# Nanobody mutations against a Bacteroidota demethylmenaquinone methyltransferase

Target, demethylmenaquinone methyltransferase (possibly one domain of it): MSDNKIILPDQASQEQKHVQVRKMFNSISGNYDKLNKVITFGMEKGWKKNVYNLVAAKSPNKILDIATGTGDMLLLFANSKASEIIGTDISEGMLAVAEEKVKQLGLENRIKLDQQDAENLEFPNNTFDAISITYGIRNFENLDKCLQEIYRVTAPGGQLIVLETSVPQNFILKSGHLIYTKWIMPLLSRMFSKDKTAYKYLSKSALNFPYGEALKKRFEQAGYTDVKIMPQFFGASSIYQGIKK

Starting nanobody: ELQLVESGGGLVQAGGSLTVSCAASGRIEDYFGLGWSRQAPGKERELVAGIRYSGRTYYADSVKGRFTISRDNAKNTLYLQMNSLKPEDTAMYYCAADLVPSGWSGFRDDFDYWGQGTQVTVSG

Co-folded model of the target and the binder:
């Protein structure tokens, strides 16, 4: 943990990470969904469905999806019985894409979108029965401050579900994963994206973000209990589940 | 169900000051947003000022620098301090509360709960 460097979209820039991340996601919001399908070989749909199943199993009424991006998880949560589904993101460009999807499906009464910074969430204490973060947590500038805010807005008995990239434990799979994320994935993103710097940052940030037991410990330090790690695709991604008692 | 009761309205001369208050029947710290809207005769209702749970505030351009929204969570009361009042500020002032963001900005005139209003009349 203490040896991790801060990974920025533009290392030469003097701007803070959250400002750089917002600008980066605004610039790529139009083609983000298409490129992610190519990079993950289409497998992220299944992993997102596993997140949905965990959330829906506890029959939540109020769901918050942080770093919701273009809103794929929000549309999945609309299949639940939850009466309130809130999506937040720092990027206006991503939220504009998500809003268009919600409008096209007639879901405006159940799904609300709001621009917020996870370091200072604007919701009252104990608001949400379930909180999800899918492939966004590695972009937080101050992870522990964000987790403190996320814990604050989690209702008693509520849960935090995080899906994020990880590194496989098996040596052969770890080596293949590192080659793919370091060399192949940035090359593919250059072929399909106008903002090649953004996708290089996404690959690099995934390799340098804490995962597995290190990330579980940060959830526990924020106050979550019974924290579980559920590896996906041999540990290339992982789902984390934590409970607020 | 949250009930909001405004008070403190009245007649005031141009250039004067007035504070309107809104007493809530429940804990205002349990709400995402609180606000003041106004409606002048023959005009549409407009959001004048808002305050989120976080403390982030909004002011309409027409009142910026003259009006201040504040709250007292212990008393479950929302305030609007109105300084340098103009005849154009004459309106019925409504207190409002919101459980979730209402659309993109969250500072729209689209709240879940409304008071019955208090009249502010600026003469002069």
């Amino acid at each position: 943990m203490s040896d991790n460097k801060i990974i920025l979209p533009d290392q030469a820039s003097q701007e803070q990470k959250h400002v750089q991340v917002r600008k980066m996601f605004n610039s790529i919001s139009g083609n983000y969904d298409k490129l992610n399908k190519v990079i993950t070989f289409g497998m992220e749909k299944g992993w997102k469905k596993n997140v949905y199943n965990l959330v829906a199993a506890k029959s939540p009424n109020k769901i918050l999806d942080i770093a919701t991006g273009t809103g794929d998880m929000l549309l999945l949560f609309a299949n639940s019985k939850a009466s309130e589904i809130i999506g937040t993101d720092i990027s206006e460009g991503m939220l504009a894409v998500a809003e268009e999807k919600v409008k096209q499906l007639g879901l405006e009464n159940r799904i609300k979108l709001d621009q917020q910074d996870a370091e200072n969430l604007e919701f009252p204490n104990n608001t949400f029965d379930a909180i999800s973060i899918t492939y966004g947590i590695r972009n937080f500038e101050n992870l522990d401050k964000c987790l403190q805010e996320i814990y604050r807005v989690t209702a008693p008995g509520g849960q935090l579900i995080v899906l994020e990239t990880s590194v496989p434990q098996n040596f052969i799979l770890k080596s293949g994963h590192l080659i793919y994320t370091k060399w192949i994935m940035p090359l593919l993103s250059r072929m399909f994206s106008k903002d090649k710097t953004a996708y290089k940052y996404l690959s690099k940030s995934a390799l340098n973000f804490p995962y597995g037991e290190a990330l579980k410990k940060r959830f526990e330090q924020a106050g979550y209990t019974d924290v579980k790690i559920m590896p996906q695709f041999f540990g290339a991604s992982s789902i984390y589940q934590g409970i607020k008692k | 169900e949250l009930q909001l009761v405004e008070s403190g309205g009245g007649l005031v001369q141009a250039g004067g000051s007035l504070t309107v208050s809104c007493a809530a029947s429940g804990r205002i710290e349990d709400y995402f947003g609180l606000g003041w809207s106004r409606q002048a005769p023959g005009k549409e209702r407009e959001l004048v000022a808002g305050i989120r749970y976080s403390g982030r505030t909004y002011y309409a351009d027409s009142v910026k620098g003259r009006f201040t929204i504040s709250r007292d969570n212990a008393k479950n009361t929302l305030y609007l301090q109105m300084n340098s009042l103009k005849p154009e500020d004459t309106a019925m002032y409504y207190c409002a509360a919101d459980l979730v963001p209402s659309g993109w900005s969250g500072f729209r005139d689209d709240f879940d709960y409304w008071g019955q209003g208090t009249q502010v009349t600026v003469s002069g």

The site spans a target loop (Glu122 to Asn125) with nearby Arg152, strands carrying Glu84, Ile86 and Lys112 to Gln116, and a helix bearing Glu92, Leu95, Ala96 and Glu99. The nanobody's CDR1 and CDR2 mainly meet the loop, while CDR3 reaches across the strands to the helix. All structures and binding effects here are computed estimates, still to be confirmed by experiment.

## Design 1: Ser54Ala

Ser54 in CDR2 rests against the target's Glu122 and hydrogen-bonds to it. The mutation is predicted to be tolerated. Alanine keeps the packing without the hydrogen bond, suggesting that the hydroxyl contributes little. The starting design is retained.

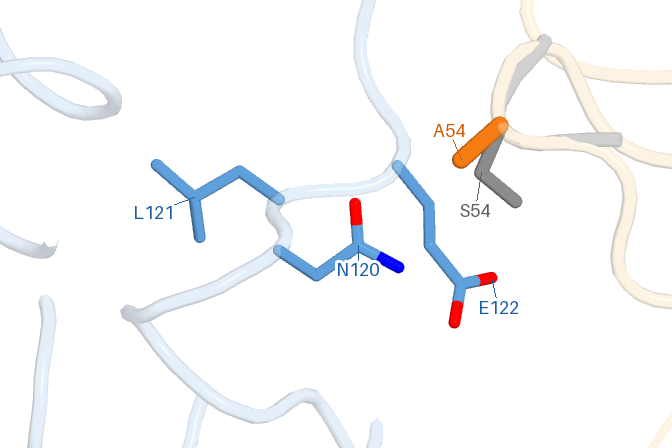
Ser54Ala beside target Asn120, Leu121 and Glu122, with the old side chain gray, the new one orange and target residues blue. These views use one predicted model apiece and draw its polar contacts as dashes; a bond that most other predictions lack is treated as absent in the text.

## Design 2: Tyr31Val and Ser105Asn

Tyr31 in CDR1 grazes target Pro124, and Ser105 in CDR3 has no stable partner. Predicted binding is essentially unchanged, and neither mutation is kept. The new side chains are similarly peripheral, although binder Trp104 gains a backbone-to-backbone hydrogen bond with target Gln115.

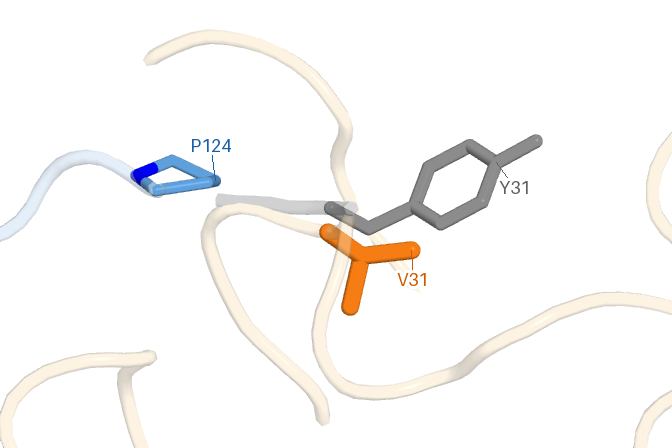
Tyr31Val near target Pro124.

## Design 3: Glu29Ser and Val100Thr

Glu29 in CDR1 lightly brushes target Pro124, while Val100 in CDR3 lies against target Ile86. Predicted affinity is lower than for the starting design. The complex cannot be modelled reliably, so contacts do not reveal which mutation is responsible.

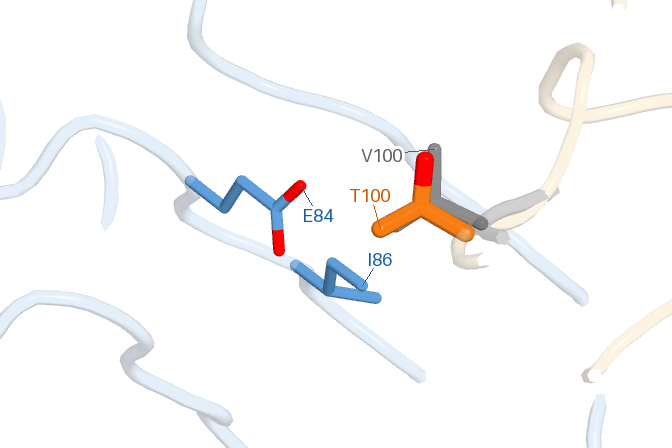
Val100Thr with target Glu84 and Ile86.

## Design 4: Ser54Asn and Pro101Ala

Binder Ser54 hydrogen-bonds to target Glu122, and Pro101 in CDR3 sits against target Asp114 and Phe123. The pair is predicted to be severely damaging, and no dependable binding mode emerges. Asparagine may crowd a small space, or alanine may sacrifice proline's packing and backbone rigidity.

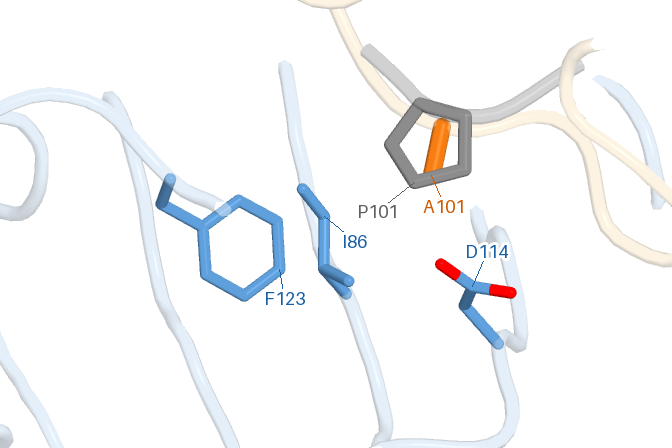
Pro101Ala with target Ile86, Asp114 and Phe123.

## Design 5: Tyr53Met and Gly106Pro

Tyr53 in CDR2 covers target Glu122, Phe123 and Pro124 and hydrogen-bonds to Asn125 and Arg152. Gly106 in CDR3 makes no lasting contact. Predicted binding is greatly reduced, leaving the nanobody's placement uncertain. Losing tyrosine's ring and hydroxyl is a plausible cause, but proline could also distort CDR3.

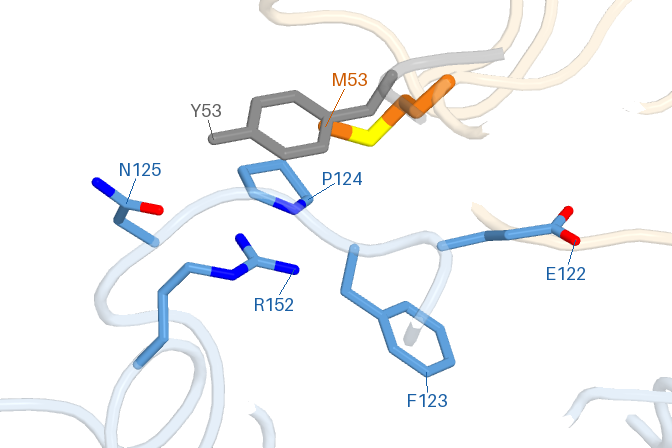
Tyr53Met with target Glu122 to Asn125 and Arg152.

## Design 6: Gly103Arg

Gly103 in CDR3 has only glancing contact with target Leu113 and Asp114. Arginine is predicted to be tolerated but is not carried forward. It reaches target Glu108, while binder Trp104 loses its packing against target Glu92, and these changes may offset each other.

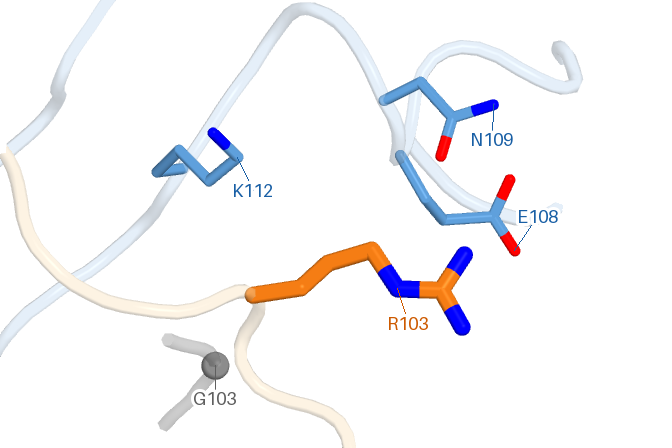
Gly103Arg with target Glu108, Asn109 and Lys112.

## Design 7: Phe32Asp and Tyr53Pro

Phe32 in CDR1 and Tyr53 in CDR2 both lean on target Glu122 and Phe123, with the tyrosine also bonding to Asn125 and Arg152. Predicted affinity is much lower, and no convincing complex results. Likely contributors are the loss of both rings and a new negative charge near target Glu122, though their effects cannot be separated.

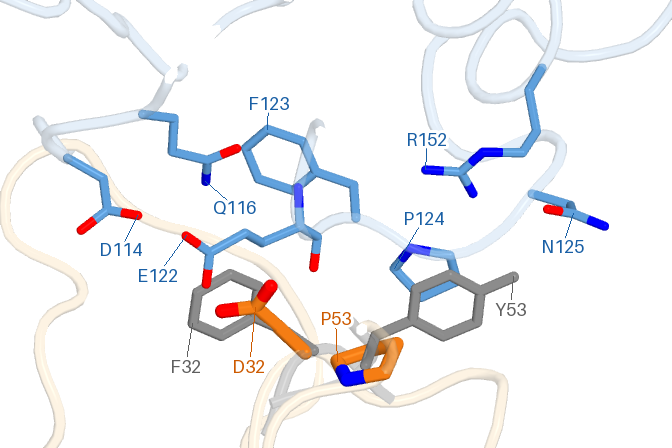
Phe32Asp and Tyr53Pro, overlaid on the earlier design's pose, with target residues including Glu122, Phe123 and Pro124.

## Design 8: Trp104Ile and Ser105Asn

Trp104 in CDR3 lies along the target helix, touching Glu92, Leu95, Ala96 and Glu99, while binder Ser105 has no steady partner. The pair is predicted to be strongly advantageous. This becomes the best design so far, and both mutations are carried forward.

Ile104 nestles against target Leu95, Glu99 and Leu113, linking helix and strand. Asn105 makes a backbone hydrogen bond to target Asp114 and also bonds to Gln115, while binder Val100 gains packing against target Lys112. The smaller isoleucine may let CDR3 settle closer to the strand. Asn105 makes no such bonds beside tryptophan in design 2, which suggests that the mutations cooperate, although neither is tested alone.

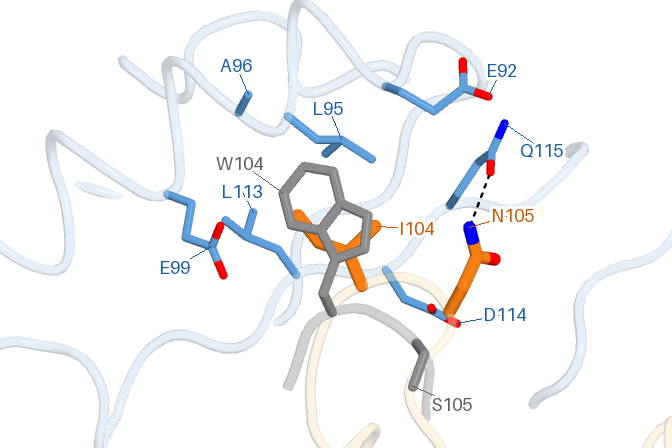
Trp104Ile and Ser105Asn with target residues including Leu95, Glu99, Leu113, Asp114 and Gln115.

## Design 9: Ile104Leu

Binder Ile104 contacts target Leu95, Glu99 and Leu113. With its isomer in place, predicted binding is reduced. Leucine retains only Leu95, Asn105 loses its hydrogen bonds to the target, and Val100 no longer rests on target Lys112. Since size and hydrophobicity hardly differ, side-chain shape probably helps position this stretch of CDR3.

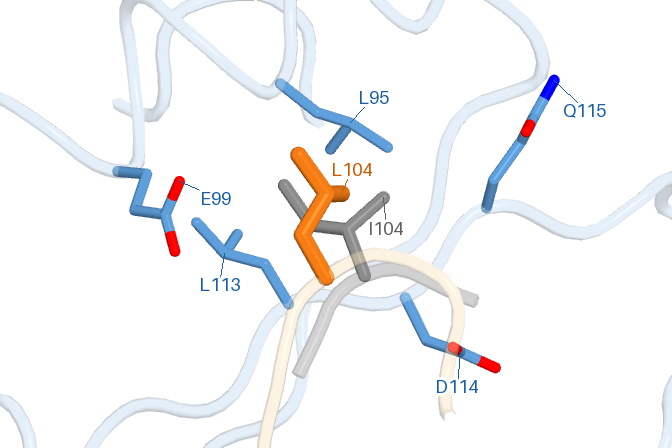
Ile104Leu with target Leu95, Glu99 and Leu113 to Gln115.

## Design 10: Asp30Tyr

Asp30 in CDR1 only skims target Pro124. The mutation is predicted to be highly damaging. Tyrosine makes the same marginal contact, so the contacts do not explain the loss.

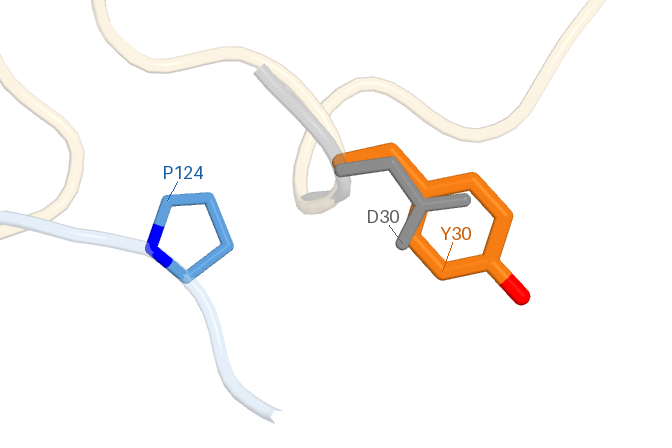
Asp30Tyr near target Pro124.

## Design 11: Leu99Asn and Arg108Ser

Neither of these CDR3 residues touches the target consistently. Predicted affinity is lower than for design 8. The replacements also lack stable contacts, so the cause may be indirect, perhaps a change in loop conformation.

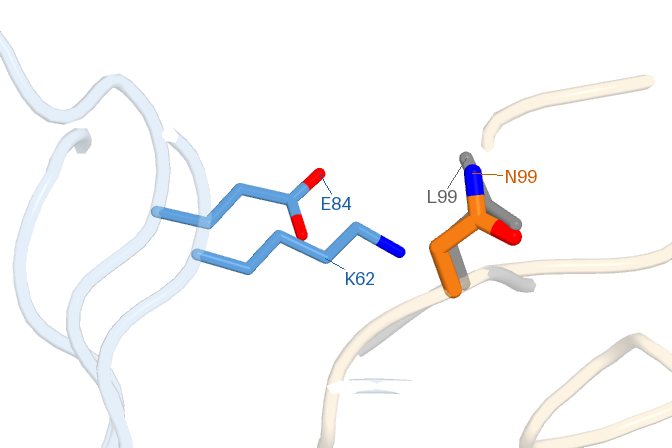
Leu99Asn with target Lys62 and Glu84.

## Design 12: Tyr31Val and Leu99Asn

Binder Tyr31 brushes target Pro124, and binder Leu99 has no regular target partner. Predicted binding is sharply reduced, with no trustworthy arrangement of the complex. Leu99Asn is the likelier cause, since it also occurs in design 11 and Tyr31Val is tolerated in design 2, but no design isolates it.

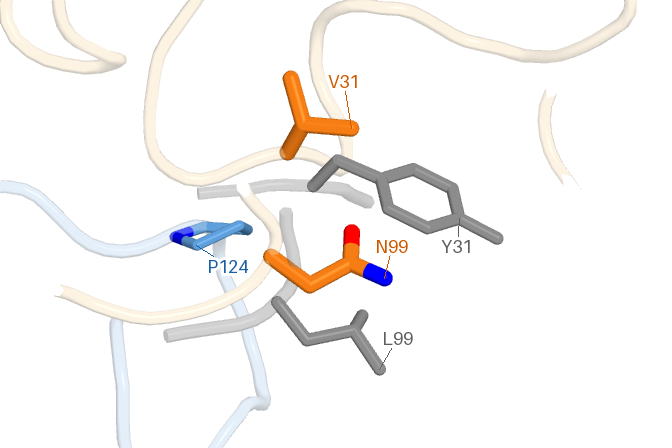
Tyr31Val and Leu99Asn with target Pro124.

## Design 13: Arg52Asn and Ser54Asn

In CDR2, Arg52 forms salt bridges with target Asp114 and Glu122, and Ser54 hydrogen-bonds to that same glutamate. The pair is predicted to be very damaging, and the nanobody cannot be placed with confidence. Neutral asparagine cannot replace the salt bridges, which may explain the loss. However, Ser54Asn also occurs in design 4 and could contribute.

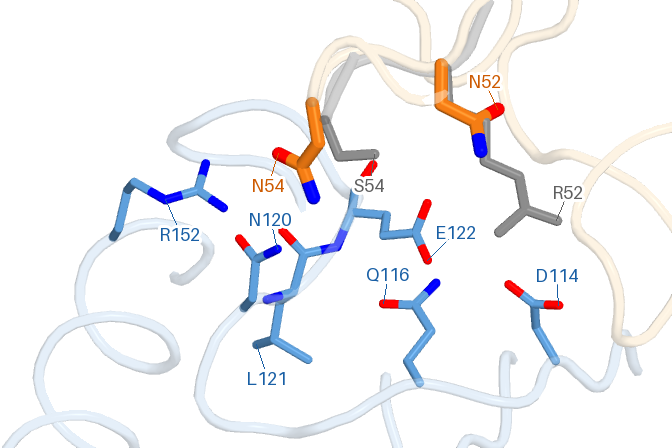
Arg52Asn and Ser54Asn, overlaid on the earlier design's pose, with target residues including Asp114 and Glu122.

## Design 14: Glu29Thr and Gly103Tyr

Binder Glu29 grazes target Pro124, while binder Gly103 just reaches target Leu113 and Asp114. Predicted affinity is far lower, and the binding geometry is unresolved. A rigid ring might obstruct CDR3 where flexible arginine is tolerated in design 6, but that design still has Trp104, and an effect of Glu29Thr cannot be excluded.

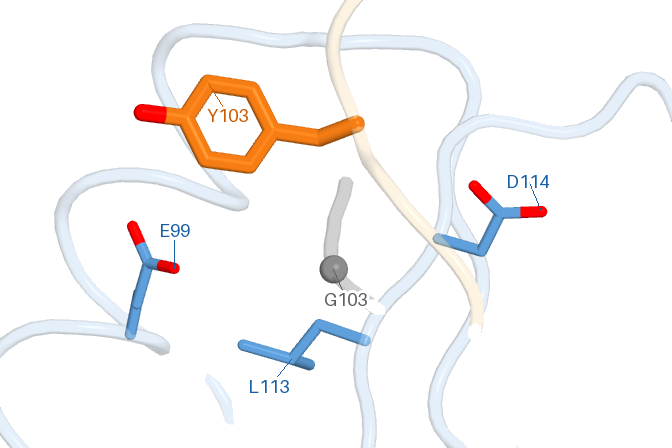
Gly103Tyr, overlaid on the earlier design's pose, with target Glu99, Leu113 and Asp114.

## Design 15: Glu29Ser

Binder Glu29 sits at the rim of the interface, in slight contact with target Pro124. Predicted binding is about unchanged, so design 8 remains the best design so far. Serine keeps the same faint contact, suggesting that the negative charge is dispensable.

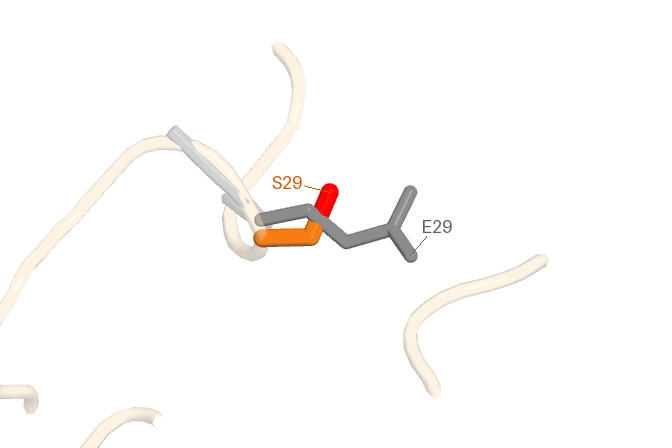
Glu29Ser, with no target residue near enough to be drawn.

## Design 16: Val100Thr

In design 8, binder Val100 rests against target Glu84, Ile86 and Lys112. Predicted binding is improved by threonine, and the mutation is kept. Thr100 touches the same residues only lightly, so added packing does not explain the gain. A polar side chain of similar shape may better suit the charged neighbors. Design 3 combines this mutation with Glu29Ser and has lower predicted affinity, so the benefit may depend on having Ile104 and Asn105 in place.

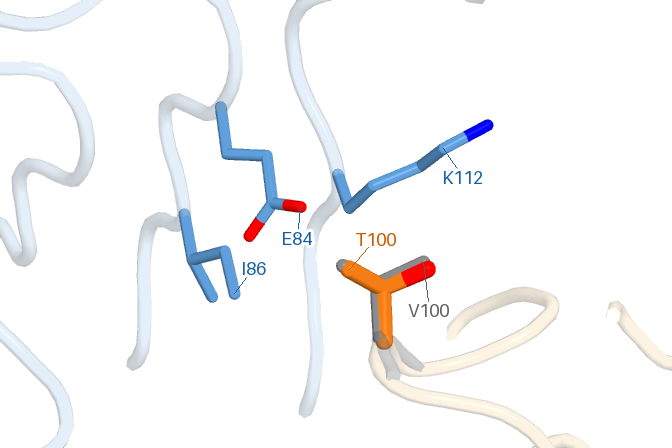
Val100Thr with target Glu84, Ile86 and Lys112.

## The final design

The best design overall is design 16: ELQLVESGGGLVQAGGSLTVSCAASGRIEDYFGLGWSRQAPGKERELVAGIRYSGRTYYADSVKGRFTISRDNAKNTLYLQMNSLKPEDTAMYYCAADLTPSGINGFRDDFDYWGQGTQVTVSG

It carries Val100Thr, Trp104Ile and Ser105Asn. Its predicted binding is greatly improved over the start, and its interface is modelled with moderate confidence.

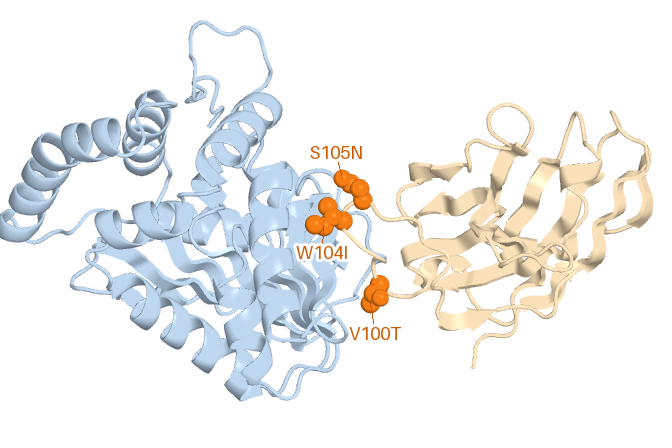
The final complex, with the target pale blue, the binder pale orange and side chains that differ from the start as orange spheres.

## What this target wants from a binder

The predictions favor aromatic packing and positive charge around the target loop. Binder Phe32 and Tyr53 cover target Glu122 and Phe123, Arg52 and Arg56 form salt bridges with Glu122, and Arg52 also pairs with target Asp114. Binder Pro101 rests on target Ile86, Asp114 and Phe123. Support for keeping these residues comes from contacts and paired mutations, and for Arg56 from contacts alone. Binder position 54 accepts a small side chain, either serine or alanine.

In CDR3, the predictions favor isoleucine at 104, against target Leu95, Glu99 and Leu113, together with asparagine at 105, which in the final model hydrogen-bonds to target Glu92, Asp114 and Gln115. With that pair present, threonine is preferred to valine at 100.

The predictions argue directly against Ile104Leu and Asp30Tyr. Paired mutations also counsel against removing the aromatic rings at 32 and 53, Arg52 or Pro101, and cast doubt on Ser54Asn, Leu99Asn, Gly103Tyr and Gly106Pro. A binder position with little target contact is not necessarily free to change.